# Side-chain replacements in a nanobody designed against KaiB

The target is the circadian clock protein KaiB from a Chitinophagaceae bacterium: MKKKDSDSSSSPVPPPGSARLVLKLYITGSSLNSMRSISNLREICEEHFPGRYSLQVIDVYQQPEVASKEQIVALPLLIKKSPGAERRLIGDMSDRAKVLHVLST

The starting binder is a 118-residue nanobody (VHH): QVKLEESGGGLVQAGGSLRLSCAASGRTFSIGVMGWFRQTPGKERELVAAISWGDGSTHYADSVKGRFTISRDNAKSTVYLQMNSLKPEDTAVYYCAAAGRFSSDDYWGPGTQVTVSS

The predicted pose of the binder on its target:
Amino acid sequence: MKKKDSDSSSSPVPPPGSARLVLKLYITGSSLNSMRSISNLREICEEHFPGRYSLQVIDVYQQPEVASKEQIVALPLLIKKSPGAERRLIGDMSDRAKVLHVLST
Amino acid sequence: QVKLEESGGGLVQAGGSLRLSCAASGRTFSIGVMGWFRQTPGKERELVAAISWGDGSTHYADSVKGRFTISRDNAKSTVYLQMNSLKPEDTAVYYCAAAGRFSSDDYWGPGTQVTVSS
């Protein structure tokens, strides 16, 4: 996983090697909701977890075999794989408080 | 309300480069994110790259990572897609798109053909 810098001058984050968010966002590439969800999620992550997350975006039409294992019933779908329990959220990630709750627990 | 116009498509040999431009006009304040999709006949449209209008964060499809770069010029309400190391499989119609920040409004450009010959 790669560290991402979004505000290097004011990052009071824990030392390198702290728990990093491992995130997968499943989208359909034919929908602008997909583009919106990516933008919303990255903005939240850069504001609250700069350098402390990894995000894999998966287009289910382009990689259907990767998506089949997750039993996806609706898109876009955010899955927080770690740390802690796996959490899922469906939608365009526009509810910032709900997204933050998923990411923080 | 928002009009998108692409330019820069054309024919290029494999290994070559092209730069696509997409100028937005109208109520461009309402844009939250812009990006590029591509489509080949008989296949679903693929999101290629996106750039947030807010913080400038970017996204790329795995198939183009390291070869394509999306950028923006805020003063001109324009996004660019620099396409390097082009392959025949990059041949497609490329569509500029914009998604609204405060609404579900979606905007599409008319598309520009990119053809990569071997």
């Amino acid at each position: 996983m790669k560290k991402k810098d979004s505000d290097s001058s004011s990052s009071p984050v824990p030392p390198p090697g702290s728990a990093r968010l491992v995130l997968k966002l499943y989208i359909t590439g034919s929908s602008l909701n997909s583009m919106r969800s990516i933008s919303n999620l990255r903005e939240i992550c850069e504001e609250h977890f700069p350098g402390r997350y990894s995000l894999q975006v998966i287009d289910v039409y382009q990689q259907p075999e990767v998506a089949s294992k997750e039993q996806i019933v609706a898109l876009p779908l955010l899955i927080k794989k770690s740390p802690g329990a796996e959490r899922r959220l469906i939608g365009d990630m526009s509810d910032r408080a709900k997204v933050l709750h998923v990411l923080s627990t | 309300q928002v009009k998108l116009e692409e330019s820069g498509g054309g024919l290029v040999q494999a290994g070559g480069s092209l730069r696509l431009s997409c100028a937005a006009s109208g109520r461009t304040f309402s844009i939250g994110v812009m990006g590029w999709f591509r489509q080949t006949p008989g296949k679903e449209r693929e999101l290629v790259a996106a750039i947030s209008w807010g913080d400038g964060s970017t996204h790329y499809a795995d198939s183009v990572k390291g070869r394509f770069t999306i950028s923006r010029d805020n003063a001109k309400s324009t996004v660019y897609l620099q396409m390097n190391s082009l392959k025949p499989e990059d041949t497609a119609v490329y569509y500029c798109a914009a998604a609204g920040r405060f609404s579900s409004d979606d905007y599409w450009g008319p598309g520009t053909q990119v053809t990569v010959s071997s």

The site centres on a target helix carrying L32, M35, R36, S39, R42 and E43, with neighbouring loops and strands. Initially, the binder's framework and its CDR1 and CDR2 loops surround target M35, while CDR3 meets target L32, R36 and E43. Numbering is sequential along each chain and follows no antibody scheme.

All structures and effects on binding described here come from computation, not experiment. Each variant is built on and compared with the template, the best design up to that point.

## 1. G32P

Binder G32, in CDR1, only grazes target S39. Its replacement with proline underperforms the template in silico.

P32 makes the same marginal contact. Binder F37 gains packing against target S31, but binder S52 loses its hydrogen bond to target S39, and binder R101 approaches the similarly charged target R96. Proline may restrict the loop without adding useful contact. The template stays as it is.

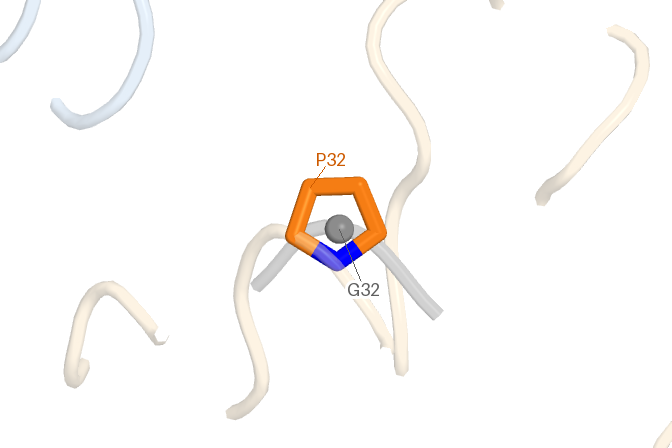
G32P, with no target residue near enough to draw; close-ups show the old side chain in gray, the new one in orange and target residues in blue. In every panel, a dashed line is a polar contact in that particular model; the text counts only contacts that most of the models share.

## 2. G100L

In CDR3, the backbone of binder G100 hydrogen-bonds to target R36. With leucine here, the variant outperforms the template in silico.

L100 has only slight contact with target R36. Binder S57 gains a hydrogen bond to target R42, while binder S52 loses its bond to target S39 and binder R101 nears target R96. These contacts do not clearly explain the gain, although leucine, being less flexible than glycine, may steady CDR3. G100L enters the template.

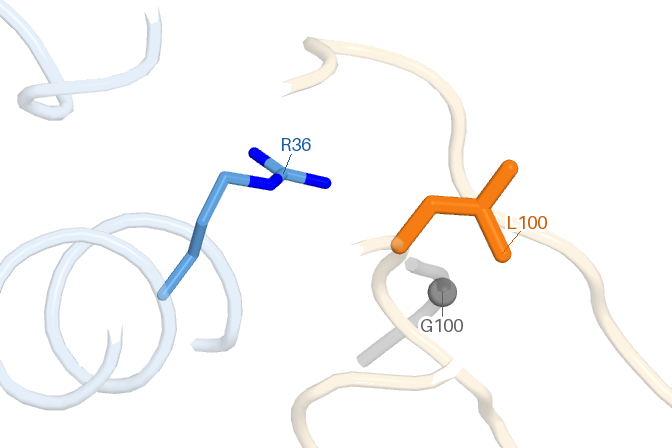
G100L beside target R36.

## 3. A97K

Binder A97 sits at the base of CDR3, in light contact with target L32. The lysine variant underperforms in silico by a wide margin.

It yields no reliable bound structure, so new contacts cannot be assigned. A long, charged side chain probably fits poorly where a methyl group faces a hydrophobic leucine. A97 is retained.

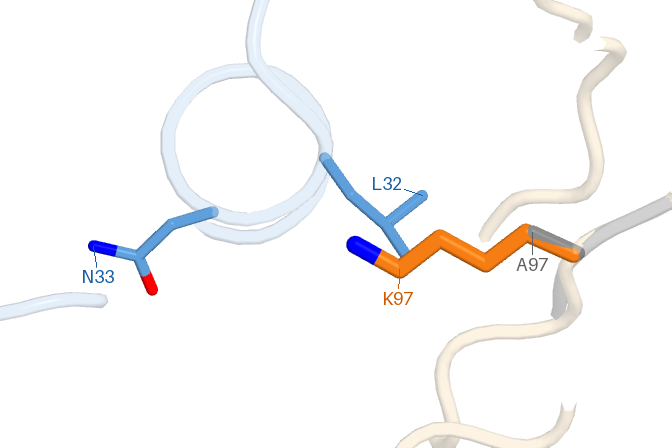
A97K, overlaid on the template's pose, with target L32 and N33.

## 4. A99T

Binder A99, in CDR3, packs against target L32 and R36. In silico, the threonine replacement underperforms the template.

T99 keeps both contacts, but the backbone of binder S103 loses its hydrogen bond to target R36. In this template, the branched side chain may nudge the loop away from its preferred shape. The replacement is not adopted here.

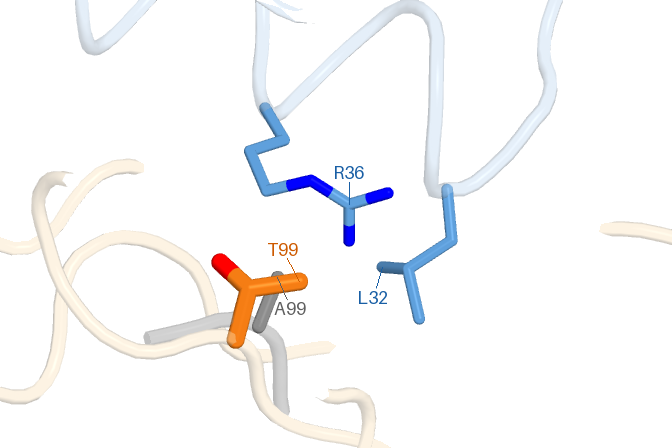
A99T with target L32 and R36.

## 5. V33A, S57I and H59F

Binder V33 in CDR1 and H59 in CDR2 both pack against target M35, and binder S57 in CDR2 hydrogen-bonds to target R42. Replacing all three gives a variant that heavily underperforms in silico.

A33 still meets target M35, I57 rests on target V57, and F59 reaches target I27, G29, M35 and D59. Binder S52 and D62 gain hydrogen bonds to target S39 and Y61, respectively, while the backbone bond from binder S103 to target S94 disappears. Losing the S57 bond or shrinking V33 may outweigh the wider packing, but the effects cannot be separated. None of the three is kept.

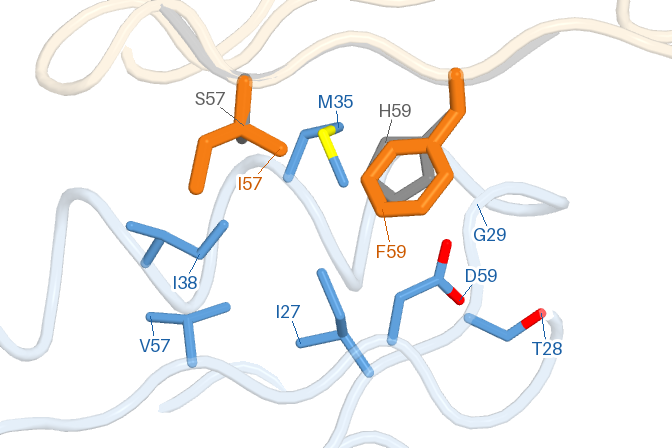
H59F and S57I, with the template overlaid on the new pose, near target I27, G29, M35, V57 and D59.

## 6. A97D, A99G and D106S

All three positions lie in CDR3. Binder A97 lightly contacts target L32, binder A99 packs against target L32 and R36, and binder D106 both touches target L32 and forms a salt bridge with target R36. The combination underperforms severely in silico.

No dependable pose emerges. The variant puts a charge beside a hydrophobic residue, deletes a packing methyl group and removes the arginine's acidic partner, any of which could contribute. The template is unchanged.

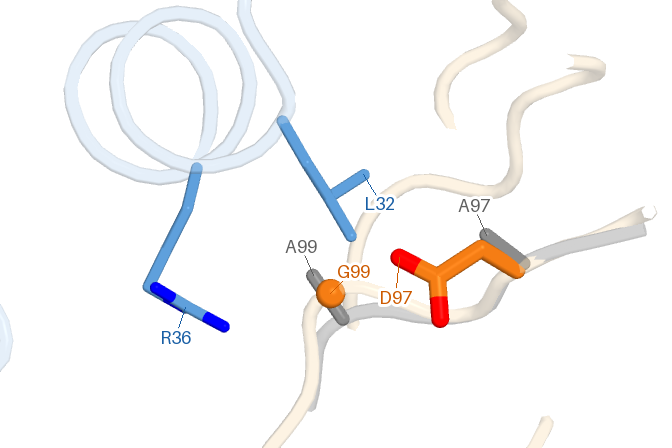
A99G and A97D, overlaid on the template's pose, with target L32 and R36.

## 7. G32Q, H59I and A98M

Binder G32 lies at the edge of target S39, binder H59 packs against target M35, and binder A98 in CDR3 skims target L32. Together, the replacements substantially underperform the template in silico.

The binder shifts on the target. Q32 hydrogen-bonds to target N40, I59 packs against target I38, L55 and V57, and M98 only brushes target L32 and M35. Binder V33 and F37 gain packing, but binder A99 leaves target L32 and binder S57 loses its bond to target R42. The new contacts apparently fail to repay these losses, though no single replacement can be blamed. All three are discarded.

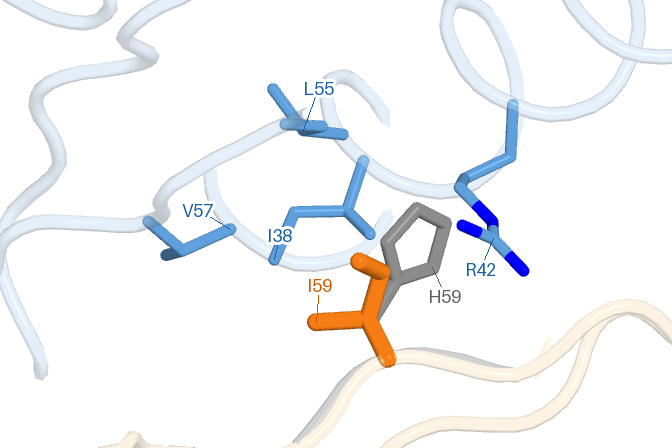
H59I, with the template overlaid on the new pose, near target I38, R42, L55 and V57.

## 8. S52R and D105N

Binder S52 in CDR2 has minimal contact with target S39, and the backbone of binder D105 in CDR3 hydrogen-bonds to target R36. This pair roughly matches the template in silico.

R52 hydrogen-bonds to target S39 and packs against target S39 and R42, which also brings two positive charges together. N105 keeps little contact with target R36, while binder W108 gains packing on target L32. Gains and losses plausibly cancel, and the template stands.

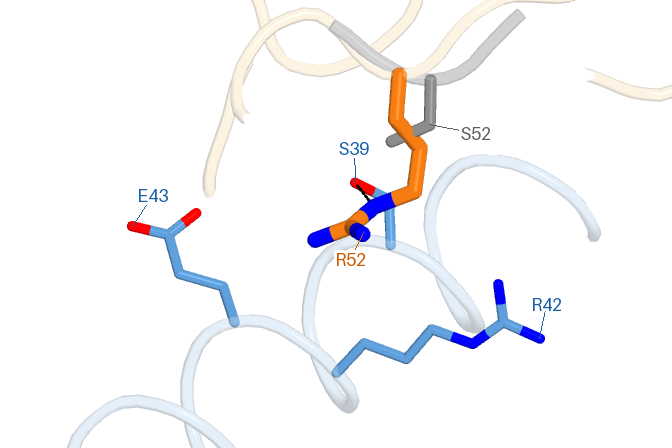
S52R with target S39, R42 and E43.

## 9. A98R and S104R

Within CDR3, binder A98 grazes target L32 and binder S104 hydrogen-bonds to target D92. The double arginine variant underperforms in silico.

The pose moves, leaving R98 only faintly in contact with target L32 and M35. R104 forms no salt bridge with target D92 and scarcely reaches it. Binder V33 and F37 gain packing, but binder S57 loses target R42 and binder H59 loses target M35. The added bulk or charge may displace the binder, and neither replacement is kept.

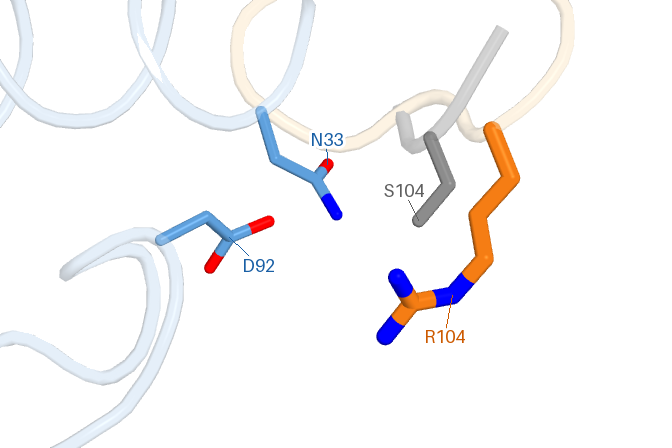
S104R, with the template overlaid on the new pose, near target N33 and D92.

## 10. R101S

Binder R101 in CDR3 forms a salt bridge with target E43 but also lies near the positive target R96. Shortening it to serine yields a variant that underperforms in silico.

S101 makes only glancing contact with target N40 and E43. In this pose, the salt bridge appears to be worth more than relief from the nearby like charge, so R101 stays.

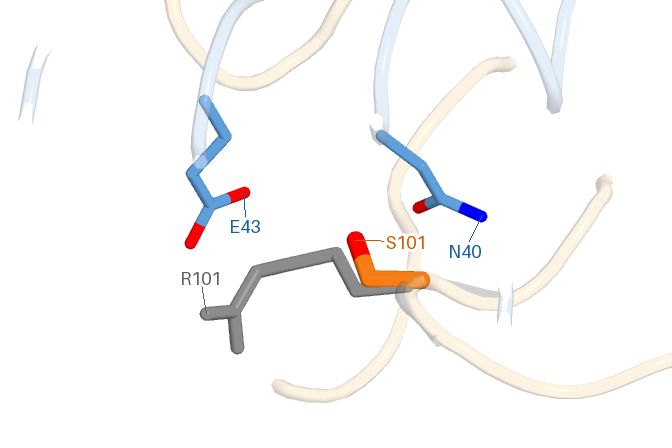
R101S with target N40 and E43.

## 11. S52R, A99T and S103K

Binder S52 just reaches target S39, binder A99 packs against target L32 and R36, and the backbone of binder S103 hydrogen-bonds to target R36 and S94. In silico, the triple replacement outperforms the template.

R52 again hydrogen-bonds to target S39 and packs against target S39 and R42, despite the like charge. T99 and K103 preserve their predecessors' contacts, and binder W108 gains packing on target L32. The backbone bond to target R36 that is lost with A99T alone survives here, so the CDR2 contacts may now come without a cost in CDR3. No replacement can be credited individually, and all three join the template.

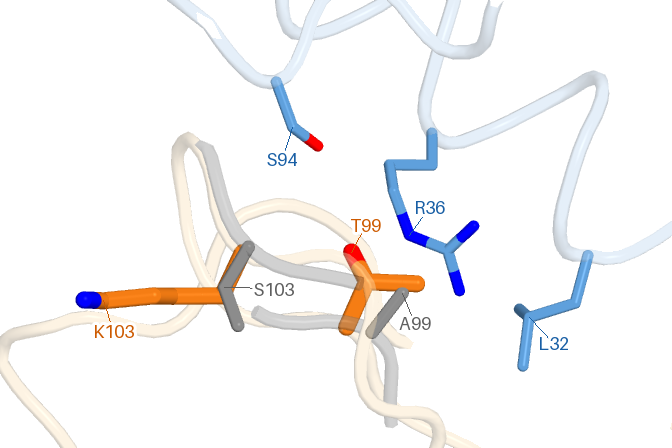
S103K and A99T with target L32, R36 and S94.

## 12. K103W and D106Y

Binder K103 bonds through its backbone to target R36 and S94, while binder D106 packs against target L32 and pairs with the charge of target R36. The variant with two aromatic replacements underperforms markedly in silico.

Its bound position is too uncertain to interpret. Crowding by the rings and loss of the salt bridge are both plausible causes. As in variant 6, D106 changes alongside other residues, so its role is not isolated. The template keeps K103 and D106.

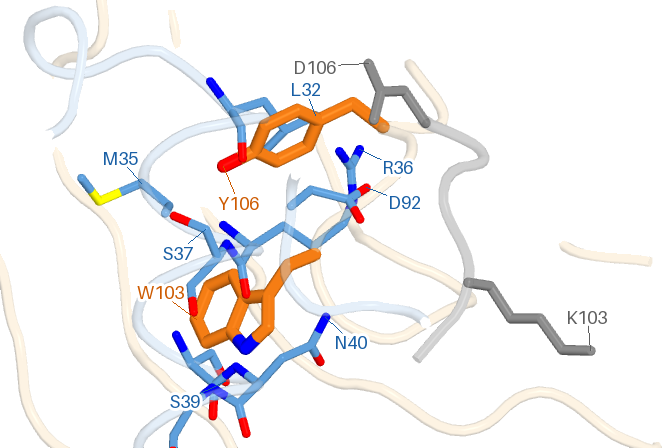
K103W and D106Y, overlaid on the template's pose, with target residues including L32, M35, R36, N40 and D92.

## 13. G54S

Binder G54 in CDR2 has no consistent contact with the target. The serine variant performs about level with the template in silico.

S54 also stays clear of the target, and binder R52 loses its hydrogen bond to target S39 with little apparent cost. A small polar residue seems to be tolerated here, but the template is not updated.

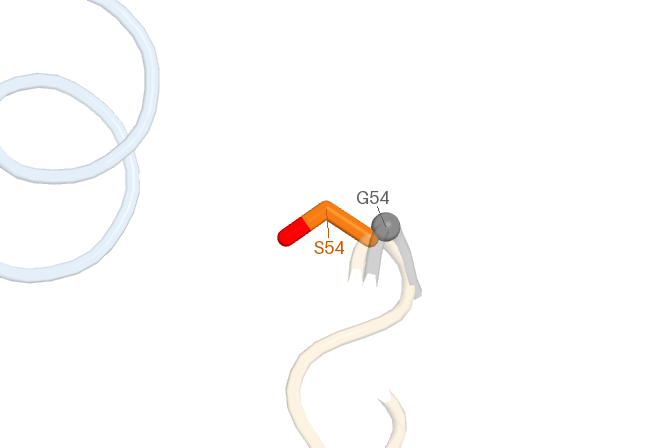
G54S, with no target residue close enough to draw.

## 14. F102L

Binder F102 in CDR3 packs against target N40, E43, I44, S94 and R96, and its backbone hydrogen-bonds to target N40. Leucine at this position greatly underperforms in silico.

L102 has no persistent target contact, and the pose shifts. Binder F37 and E44 gain packing on target G29 and Y61, respectively. Binder R52 stops packing on target S39 and takes over the salt bridge to target E43 from binder R101. The ring probably holds the template's pose, and the arrangement reached with leucine does not compensate for its loss. F102 is retained.

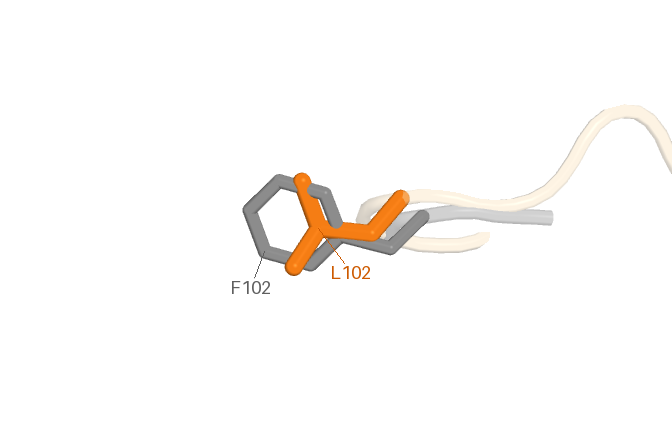
F102L, with the template overlaid on the new pose and no target residue within drawing range.

## 15. A97M

In the current template, binder A97 packs against target L32. Methionine here underperforms by a large margin in silico.

M97 still packs against target L32, and binder R52 loses its hydrogen bond to target S39. That loss explains little, since variant 13 tolerates it. Taken with the lysine and aspartate variants, the result suggests that space at position 97 is limited even for a hydrophobic side chain. Alanine remains.

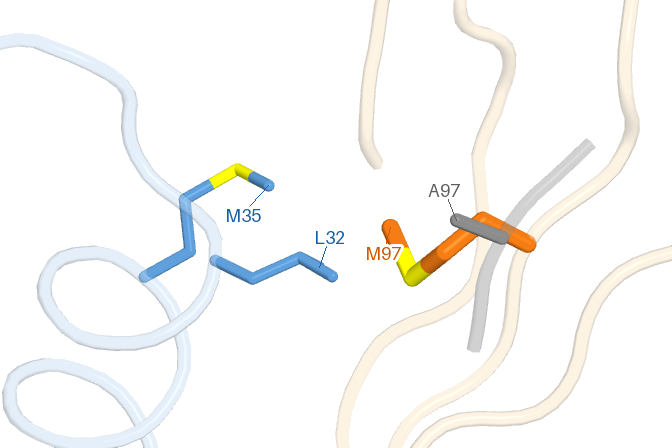
A97M with target L32 and M35.

## 16. G54S and F102G

Binder G54 makes no lasting target contact, whereas binder F102 bonds through its backbone to target N40 and packs against target N40, E43, I44, S94 and R96. The paired replacement outperforms the template in silico.

Neither new residue steadily touches the target, and the pose shifts. Binder F37 packs against target G29, while binder E44 packs against target Y61 and gains a backbone hydrogen bond with target Q62. Binder R101 loses its salt bridge to target E43, and binder L47 and R52 lose packing on target S30 and S39, respectively.

Because G54S alone changes little, the gain points to F102G, at least in the presence of S54. F102L causes similar contact changes with the opposite outcome, so contacts alone do not explain it. Glycine may let CDR3 settle into the shifted pose in a way that leucine cannot. Both replacements are kept.

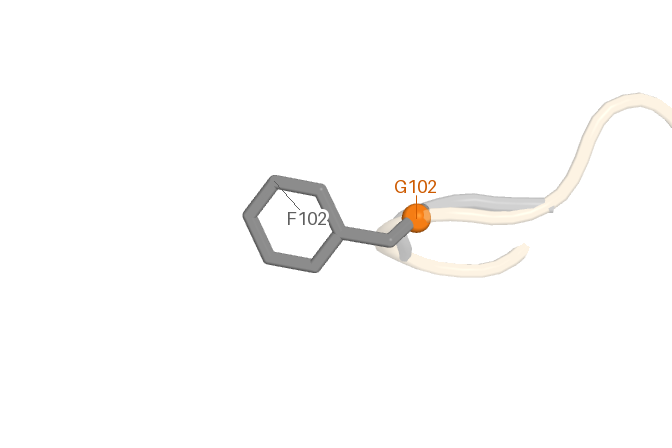
F102G, with the template overlaid on the new pose and no target residue near enough to show.

## The resulting design

Variant 16 is the best overall and far outperforms the starting nanobody in silico. It carries S52R, G54S, A99T, G100L, F102G and S103K, and its interface is predicted with confidence.

Final sequence: QVKLEESGGGLVQAGGSLRLSCAASGRTFSIGVMGWFRQTPGKERELVAAIRWSDGSTHYADSVKGRFTISRDNAKSTVYLQMNSLKPEDTAVYYCAATLRGKSDDYWGPGTQVTVSS

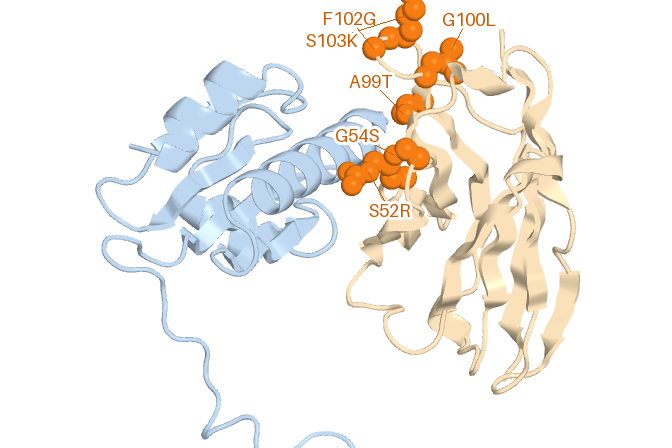
The whole final complex, with the target in pale blue, the binder in pale orange and side chains that differ from the start as orange spheres.

## What the predictions favor

The predictions favor close, largely hydrophobic packing around target L32 and M35. Binder F37, A97, T99, D106 and W108 surround L32, while binder V33, F37, L47 and A50 cover M35. Target R36 is met by the backbone of binder residues 103 to 105 and by an acidic side chain at binder 106.

At the margins, binder R52 supplies a long hydrogen-bonding side chain for target S39, and binder H59 packs against target I38 and V57. Binder framework residues 44 to 46 engage target G29, Y61 and Q62. Within CDR3, the predictions favor leucine over glycine at 100. Binder T99 is favored only in combination, and G102 accompanies a shifted pose that gives up the otherwise useful salt bridge from binder R101 to target E43.

The predictions argue against anything larger than alanine at binder 97, proline at 32 and leucine at 102. Combinations that enlarge binder A98 or remove binder D106 also fare poorly. Extra contacts alone do not ensure stronger predicted binding, and each replacement needs to be judged with its neighbours and the resulting pose.